The starting design is an antibody Fv modelled against 4-hydroxythreonine-4-phosphate dehydrogenase from Escherichia coli.

Target sequence: MERKPVLGIFLGEAAGIGPELVAKVVADGTVYKYCRPVLIGDARVLALGQKIAGVHFQWNVISDPTEADWTTGNVPLLDLKAKF

Starting design: VH: QVQLQQSDAELVKPGASVKISCKASGYTSTDYFMHWVKQKPEQGLEWIGYIFLDDGETKYNEKFKGKATLTADKSSSTAYMQLNSLTSEDSAVYFCKMLPLDYWGQGTTLTVSS VL: DIVMTQSQKFMSTSLGNRVSVTCKASQNINDNVAWFQQKPGQSPKTLIYSTSSRFSGVPDRFTGSGSGTDFTLTINNVQSEDLAEYFCQQNSRGRWTFGGGTKLEIK

Here is the predicted structure of the unmutated complex.
């Protein structure tokens, strides 16, 4: 996937529809057809999106966009580190 | 429900090649990664590489370059792994694993007779 | 390569007990650790990903913890169906690497 553009994808608000929509497009693999995605947001928000969407996939937490590695097959998540 | 069905166990002679298949059913997209993993009891689990089914892009563990070749037929949603120049060290159970949805095939046992 | 080490190859316990399976990474992996359960003759099954996130359908008695290089899978209230081999896996940098496994049995 080295030739496809890198695209940052914001999860949006925990209460919004963004997390569910992002989880669906990652789970069906469509996003990888067009880009090398980096999800941006809170890991707990992504987990909620997965629960709502009824899908299951792993992600890799990164702290810097340069750490992204799509060769693992797990979507990179740039965790904004919302403290809870 | 998504299922990954692997081809049957193989018994082969040293020096031969084998091609193991992994067919995905219950999933209508070809936009997924198929990973391959080797398992030997004493050496545990080793990652071989992946193929993205839609465009055929591959990545290999350096240890398996030249040993393994990953291909796919997206019209049948089937991934293949060919293993070349077989030796007793290639005797193992080989699993396919889909991502981003986390499903495993049932495993294919390869026995290379000495 | 990042080496994942499970120092205990075998562990014995009794039903209802608490056990902990440990895994050490040779370098920092940003907490990108998964844990798998494998019963004899079966394929691996994902239990935990991202250090502490339970996969769907995994009982609450399975918990993951740790950070940096030291990670733990804890099984509370061990049940008979928990008798299996447990593997850790890192998926943070480069290729996947797996721990050597820990076999859990009941005395």

Numbering runs sequentially along each chain, without an antibody scheme. The heavy chain covers the target's helical stretch from A27 to K33, its N-terminus and its T71–G73 loop. The light chain lies along the target's Q58–V61 strand and reaches H56, E67 and D69. All structures and binding effects here are computed estimates that experiments would have to confirm.

## Round 1: light-chain S53D

Light-chain S53, in CDR-L2, grazes target W59. With aspartate there, predicted binding is weaker. The variant has no reliable pose, so the cause is uncertain, though a carboxylate may be a poor neighbor for the indole ring.

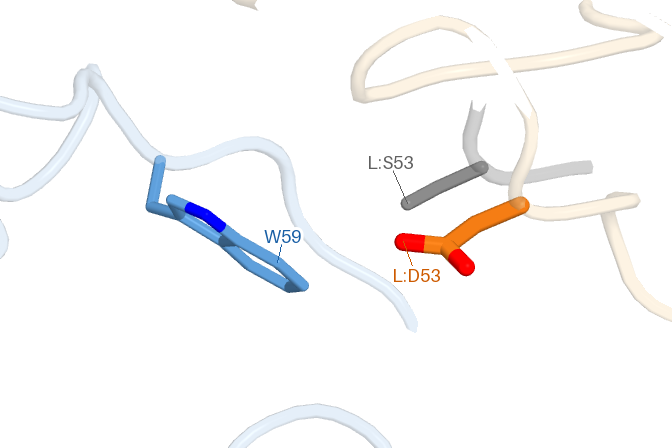
Light-chain S53D near target W59, with the old side chain gray, the new one orange and target residues blue. Throughout, dashed lines are the polar contacts of just the one model drawn; the discussion ignores those that don't recur across predictions.

## Round 2: light-chain R93S

In CDR-L3, light-chain R93 makes only marginal contact with target D69. Serine is expected to hurt, and leaves the placement of the Fv uncertain. The arginine may attract the acidic D69 even without a salt bridge.

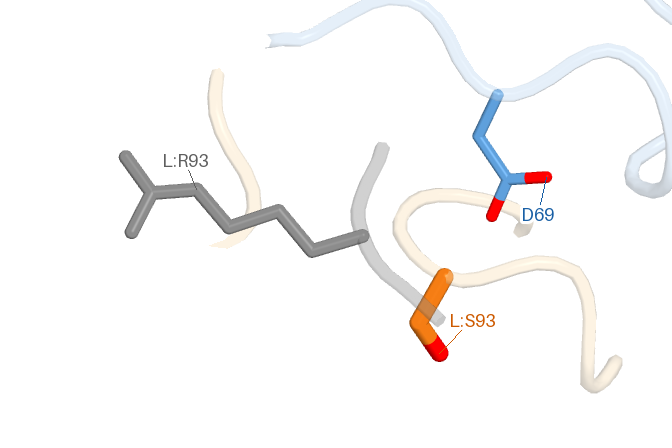
Light-chain R93S beside target D69.

## Round 3: light-chain N32A

Light-chain N32, in CDR-L1, rests against target N60 and V61 and hydrogen-bonds to the V61 backbone. Predicted binding is much weaker with alanine. No dependable pose emerges, but a methyl group cannot offer the amide's hydrogen bonds, which probably matter along this strand.

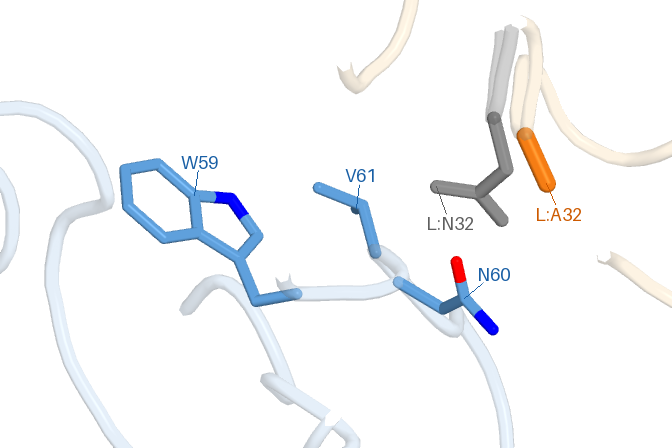
Light-chain N32A with target W59, N60 and V61.

## Round 4: light-chain S92K

Light-chain S92, in CDR-L3, brushes target N60. Lysine is expected to help greatly, and S92K enters the baseline.

The lysine itself only skims target N60 and T72. Heavy-chain F52 and P100 gain contacts with target K33 and G29, respectively, while heavy-chain F33 leaves target G73 and hydrogen bonds to target T72 and E67 disappear. These shifts do not clearly explain the gain. Added positive charge near target E67 and D69 may contribute.

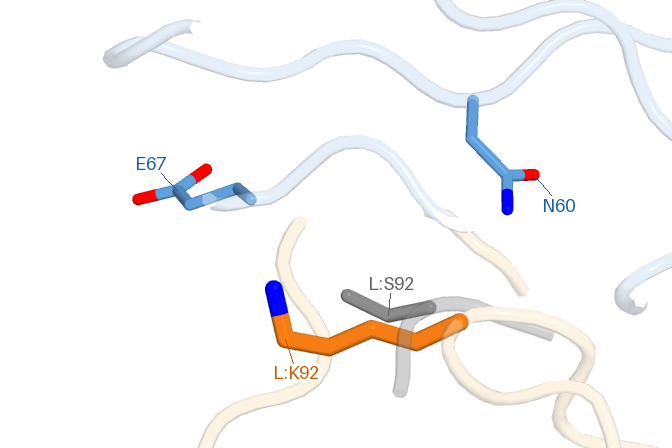
Light-chain S92K with target N60 and E67.

## Round 5: light-chain Y49N

Light-chain Y49, a framework residue, now hydrogen-bonds to target H56 and lies against Q58. Asparagine makes predicted binding much weaker. It keeps the Q58 contact and bonds to the target's W59 backbone, and new hydrogen bonds form elsewhere. Apparently none of this makes up for the tyrosine's broad ring and its reach to H56.

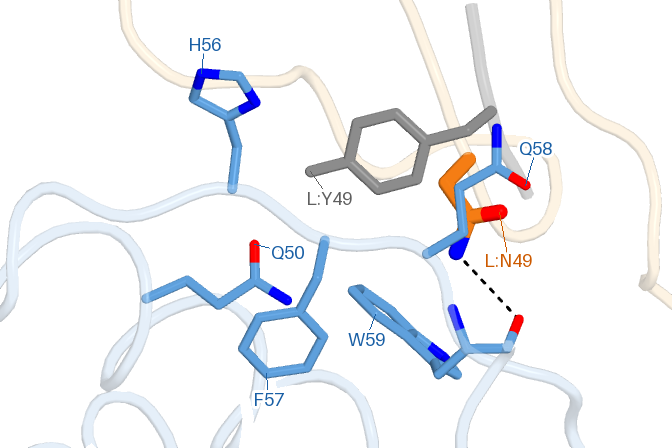
Light-chain Y49N with target Q50 and H56 through W59.

## Round 6: heavy-chain S29P

Heavy-chain S29, in CDR-H1, has a glancing contact with target D28. Predicted binding is stronger with proline, so S29P joins S92K in the baseline.

The ring settles against D28, and light-chain Y49 and F55 gain packing on target H56 and Q58, respectively. Proline may stiffen the loop in a useful shape. That seems to outweigh a few lost CDR-H1 contacts and the approach of heavy-chain K74 to the like-charged target K33.

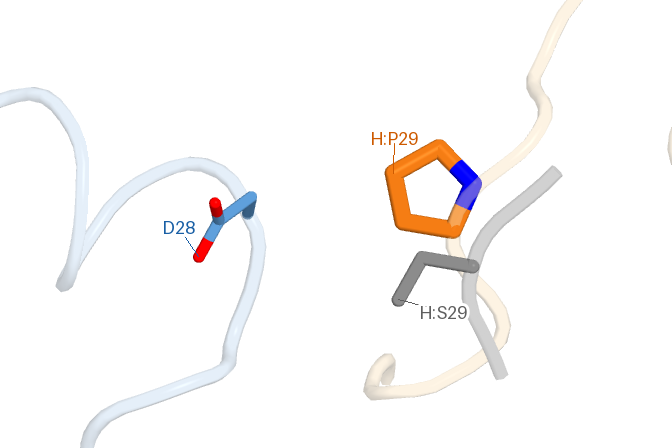
Heavy-chain S29P beside target D28.

## Round 7: heavy-chain L101F

In CDR-H3, heavy-chain L101 sits against target A27. Phenylalanine is expected to hurt badly. The complex cannot be modelled with confidence, and one plausible reading is that the rigid ring is too large for the space beside the helix.

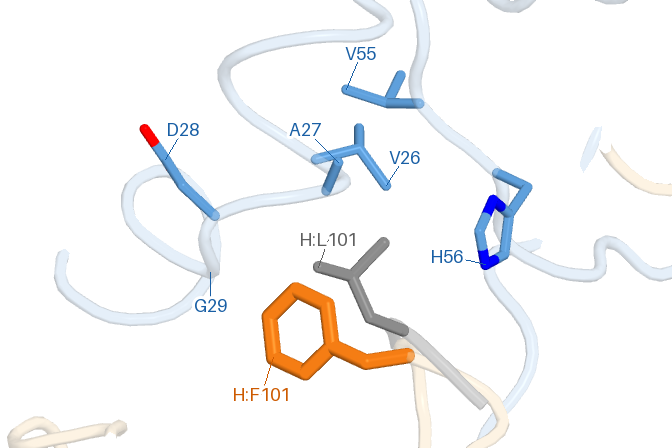
Heavy-chain L101F with target V26 through G29, V55 and H56.

## Round 8: heavy-chain D31N

Heavy-chain D31, in CDR-H1, contacts target G29. Its neutral counterpart, asparagine, is expected to help, and the baseline now carries D31N as well. The amide keeps G29 and adds packing against target K33. Shedding a negative charge close to target D28 is a likely benefit.

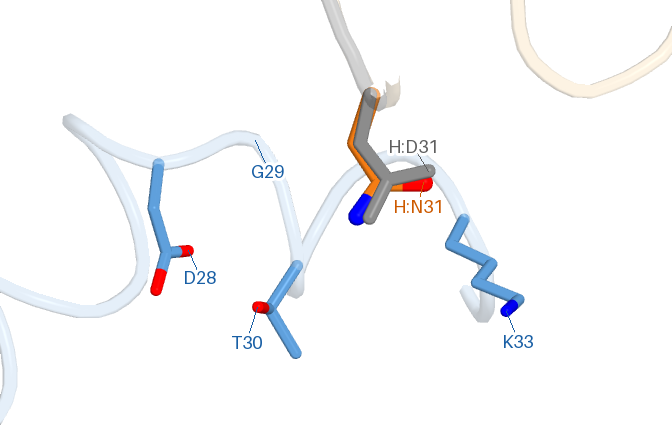
Heavy-chain D31N with target D28, G29, T30 and K33.

## Round 9: heavy-chain F33L

The ring of heavy-chain F33, in CDR-H1, lies against target M1 and Y32. With leucine, predicted binding is far weaker. The smaller side chain loses both partners and only grazes target W70, T71 and G73. Heavy-chain F52 also loses target Y32 and K33, suggesting that F33 supports a whole aromatic cluster.

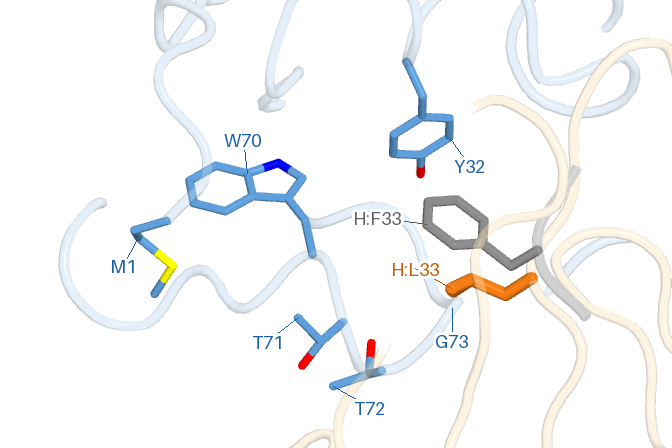
Heavy-chain F33L with target M1, Y32 and W70 through G73.

## Round 10: heavy-chain D54I

Heavy-chain D54, in CDR-H2, packs against target K33 and forms a salt bridge with it. Isoleucine is expected to hurt. It makes scant contact with the lysine, and heavy-chain Y27 loses its bond to the target's A27 backbone. The missing charge pair is the simplest explanation.

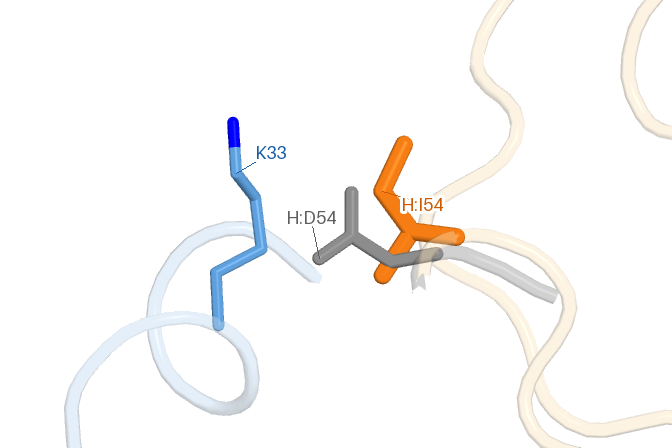
Heavy-chain D54I beside target K33.

## Round 11: light-chain S56N

Light-chain S56, in CDR-L2, lightly touches target H56. Asparagine leaves predicted binding about the same, and the baseline keeps serine. The longer side chain rests more fully on the histidine, but this contact seems to be worth little.

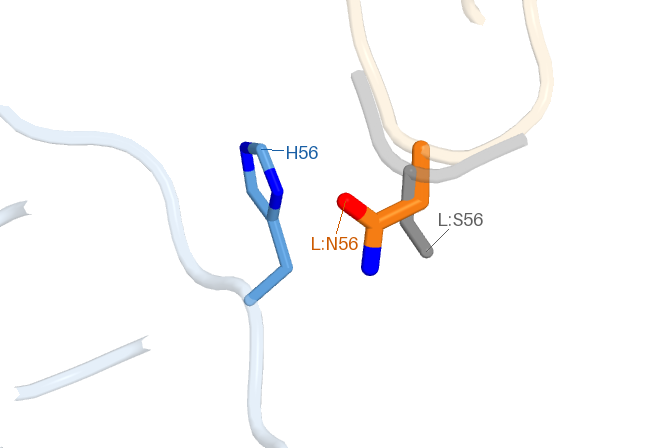
Light-chain S56N beside target H56.

## Round 12: light-chain N91P

The backbone of light-chain N91, in CDR-L3, hydrogen-bonds to target N60. Predicted binding is weaker with proline. The bond disappears, leaving faint contacts with target N60, T72 and N74. Light-chain N30 and N32 gain hydrogen bonds, but the salt bridge from heavy-chain D54 to target K33 breaks. Proline's constrained backbone may reshape the loop and shift the Fv.

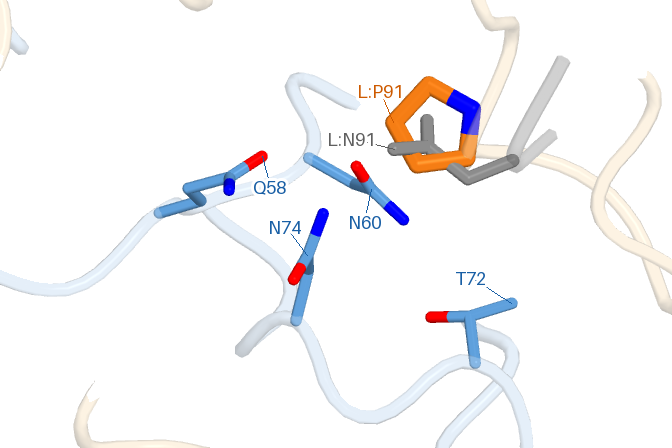
Light-chain N91P with target Q58, N60, T72 and N74.

## Round 13: heavy-chain P100G

Heavy-chain P100, in CDR-H3, presses against target Y32. A glycine replacement is expected to hurt severely, and no trustworthy pose is found. Glycine removes the ring and frees the backbone, so both packing and loop shape probably suffer.

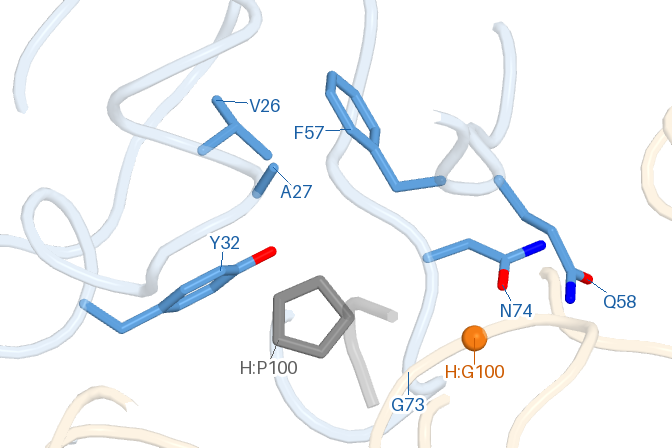
Heavy-chain P100G overlaid on the baseline pose, with target residues including A27, Y32, Q58 and G73.

## Round 14: heavy-chain Y27K

In CDR-H1, heavy-chain Y27 hydrogen-bonds to the backbone of target A27. Lysine is expected to make little difference and is not kept. It finds no lasting partner, while heavy-chain N31 trades its target K33 contact for a backbone bond to target D28. The tyrosine's bond appears dispensable.

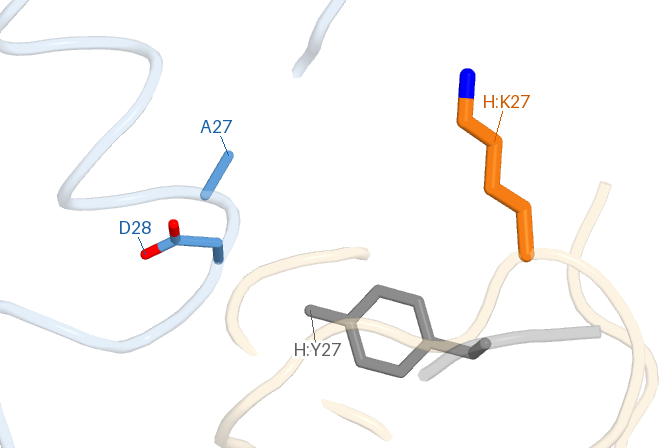
Heavy-chain Y27K with target A27 and D28.

## Round 15: light-chain S56L

Light-chain S56, still just touching target H56, is now replaced by leucine. Predicted binding is essentially unchanged, so serine stays. Leucine packs against the histidine as asparagine does, which suggests that neither polar nor nonpolar bulk adds much here.

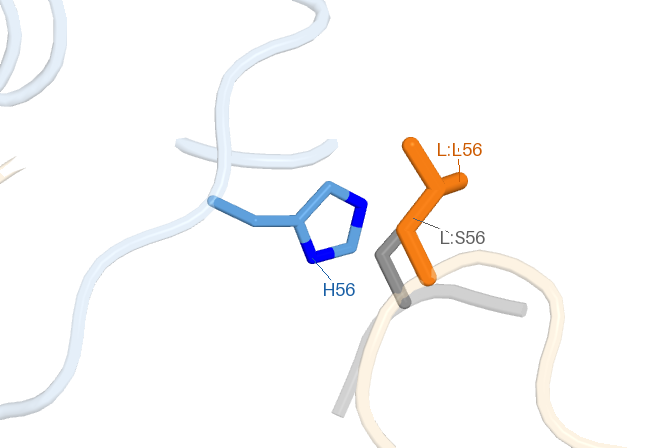
Light-chain S56L beside target H56.

## Round 16: heavy-chain L101S

This replacement puts serine at heavy-chain L101, which lies against target A27. It is expected neither to help nor to hurt, and the baseline keeps leucine. Serine hydrogen-bonds to the A27 backbone, while heavy-chain P100 loses its contact with target Y32. Taken with L101F, this suggests that the position limits size more than polarity.

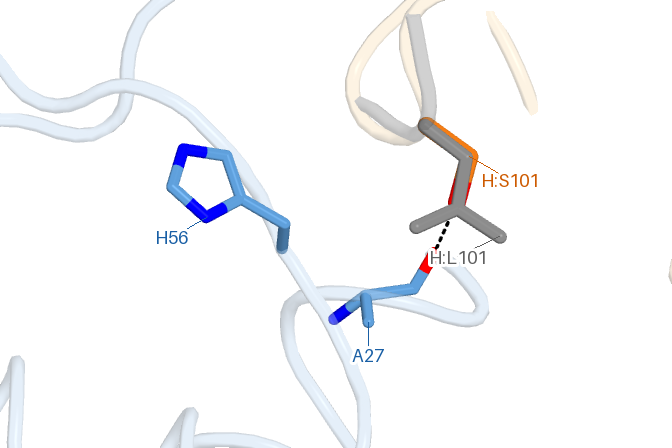
Heavy-chain L101S with target A27 and H56.

## Round 17: heavy-chain Y50H

Heavy-chain Y50, in CDR-H2, leans on target T71. Histidine gives weaker predicted binding. It keeps that contact and adds a bond to the T71 backbone, but heavy-chain D54 loses its salt bridge to target K33 and heavy-chain Y27 its bond to target A27. The smaller ring may gain its local bond by moving the Fv away from better contacts.

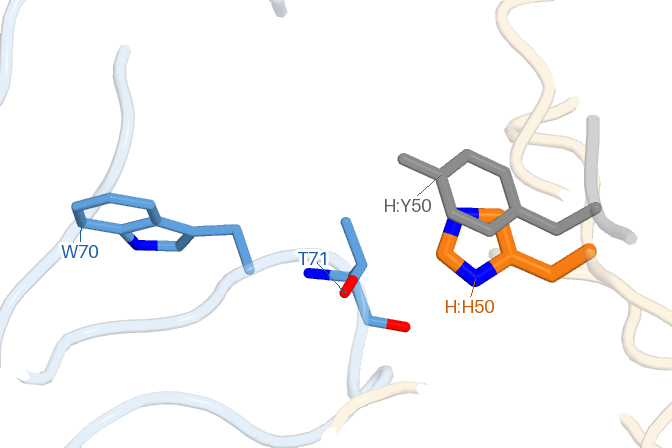
Heavy-chain Y50H with target W70 and T71.

## Round 18: heavy-chain N31L

Heavy-chain N31 contacts target G29 and K33. With leucine, predicted binding holds roughly level, and asparagine is retained. Leucine adds target T30, and both its backbone and heavy-chain T30 bond to target D28, while heavy-chain Y27 and P100 lose contacts. That two neutral residues fare alike supports the idea that D31N works by removing charge.

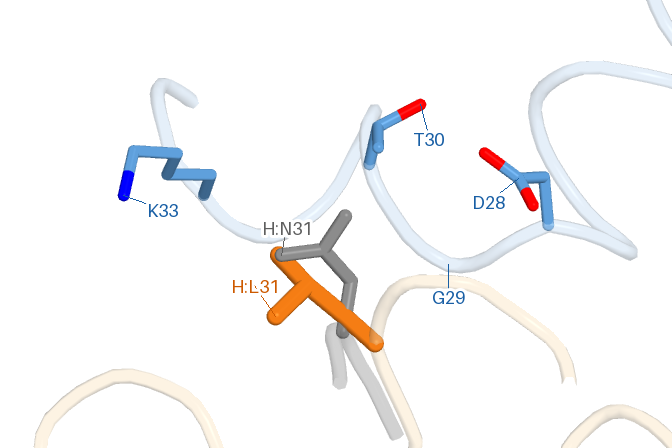
Heavy-chain N31L with target D28, G29, T30 and K33.

## The resulting design

The best design combines light-chain S92K with heavy-chain S29P + D31N. Its predicted binding is much stronger than that of the start, and its interface is modelled with confidence.

Final design: VH: QVQLQQSDAELVKPGASVKISCKASGYTPTNYFMHWVKQKPEQGLEWIGYIFLDDGETKYNEKFKGKATLTADKSSSTAYMQLNSLTSEDSAVYFCKMLPLDYWGQGTTLTVSS VL: DIVMTQSQKFMSTSLGNRVSVTCKASQNINDNVAWFQQKPGQSPKTLIYSTSSRFSGVPDRFTGSGSGTDFTLTINNVQSEDLAEYFCQQNKRGRWTFGGGTKLEIK

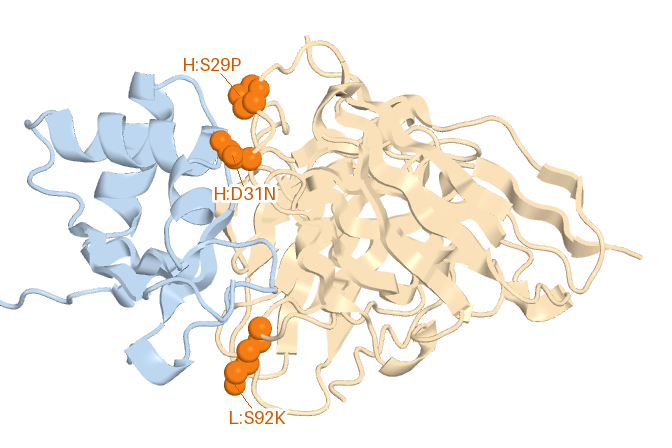
The final complex, with the target pale blue, the binder pale orange and the side chains that differ from the start as orange spheres.

## What the predictions favor

On the target's helix, the predictions favor rings around Y32, supplied by heavy-chain F33 and P100, with F52 alongside. Target K33 is best met by the acid of heavy-chain D54. Near target D28 and G29, they favor proline at heavy-chain 29 and a neutral residue at 31. Heavy-chain 101 accepts leucine or serine against target A27.

Along the target's H56–N60 stretch, they favor tyrosine at light-chain 49 and asparagine at 32 and 91. Basic residues are preferred to serine at light-chain 92 and 93, near the target's acidic loop, and tyrosine to histidine at heavy-chain 50, against target T71. Light-chain 56 and heavy-chain 27 tolerate the replacements tried.

The changes to avoid are shrinking the rings at heavy-chain 33 and 100 or light-chain 49, stripping the amide from light-chain 32, and placing phenylalanine at heavy-chain 101, aspartate at light-chain 53 or proline at light-chain 91. An extra local hydrogen bond is not expected to help when it costs established packing or the salt bridge to target K33.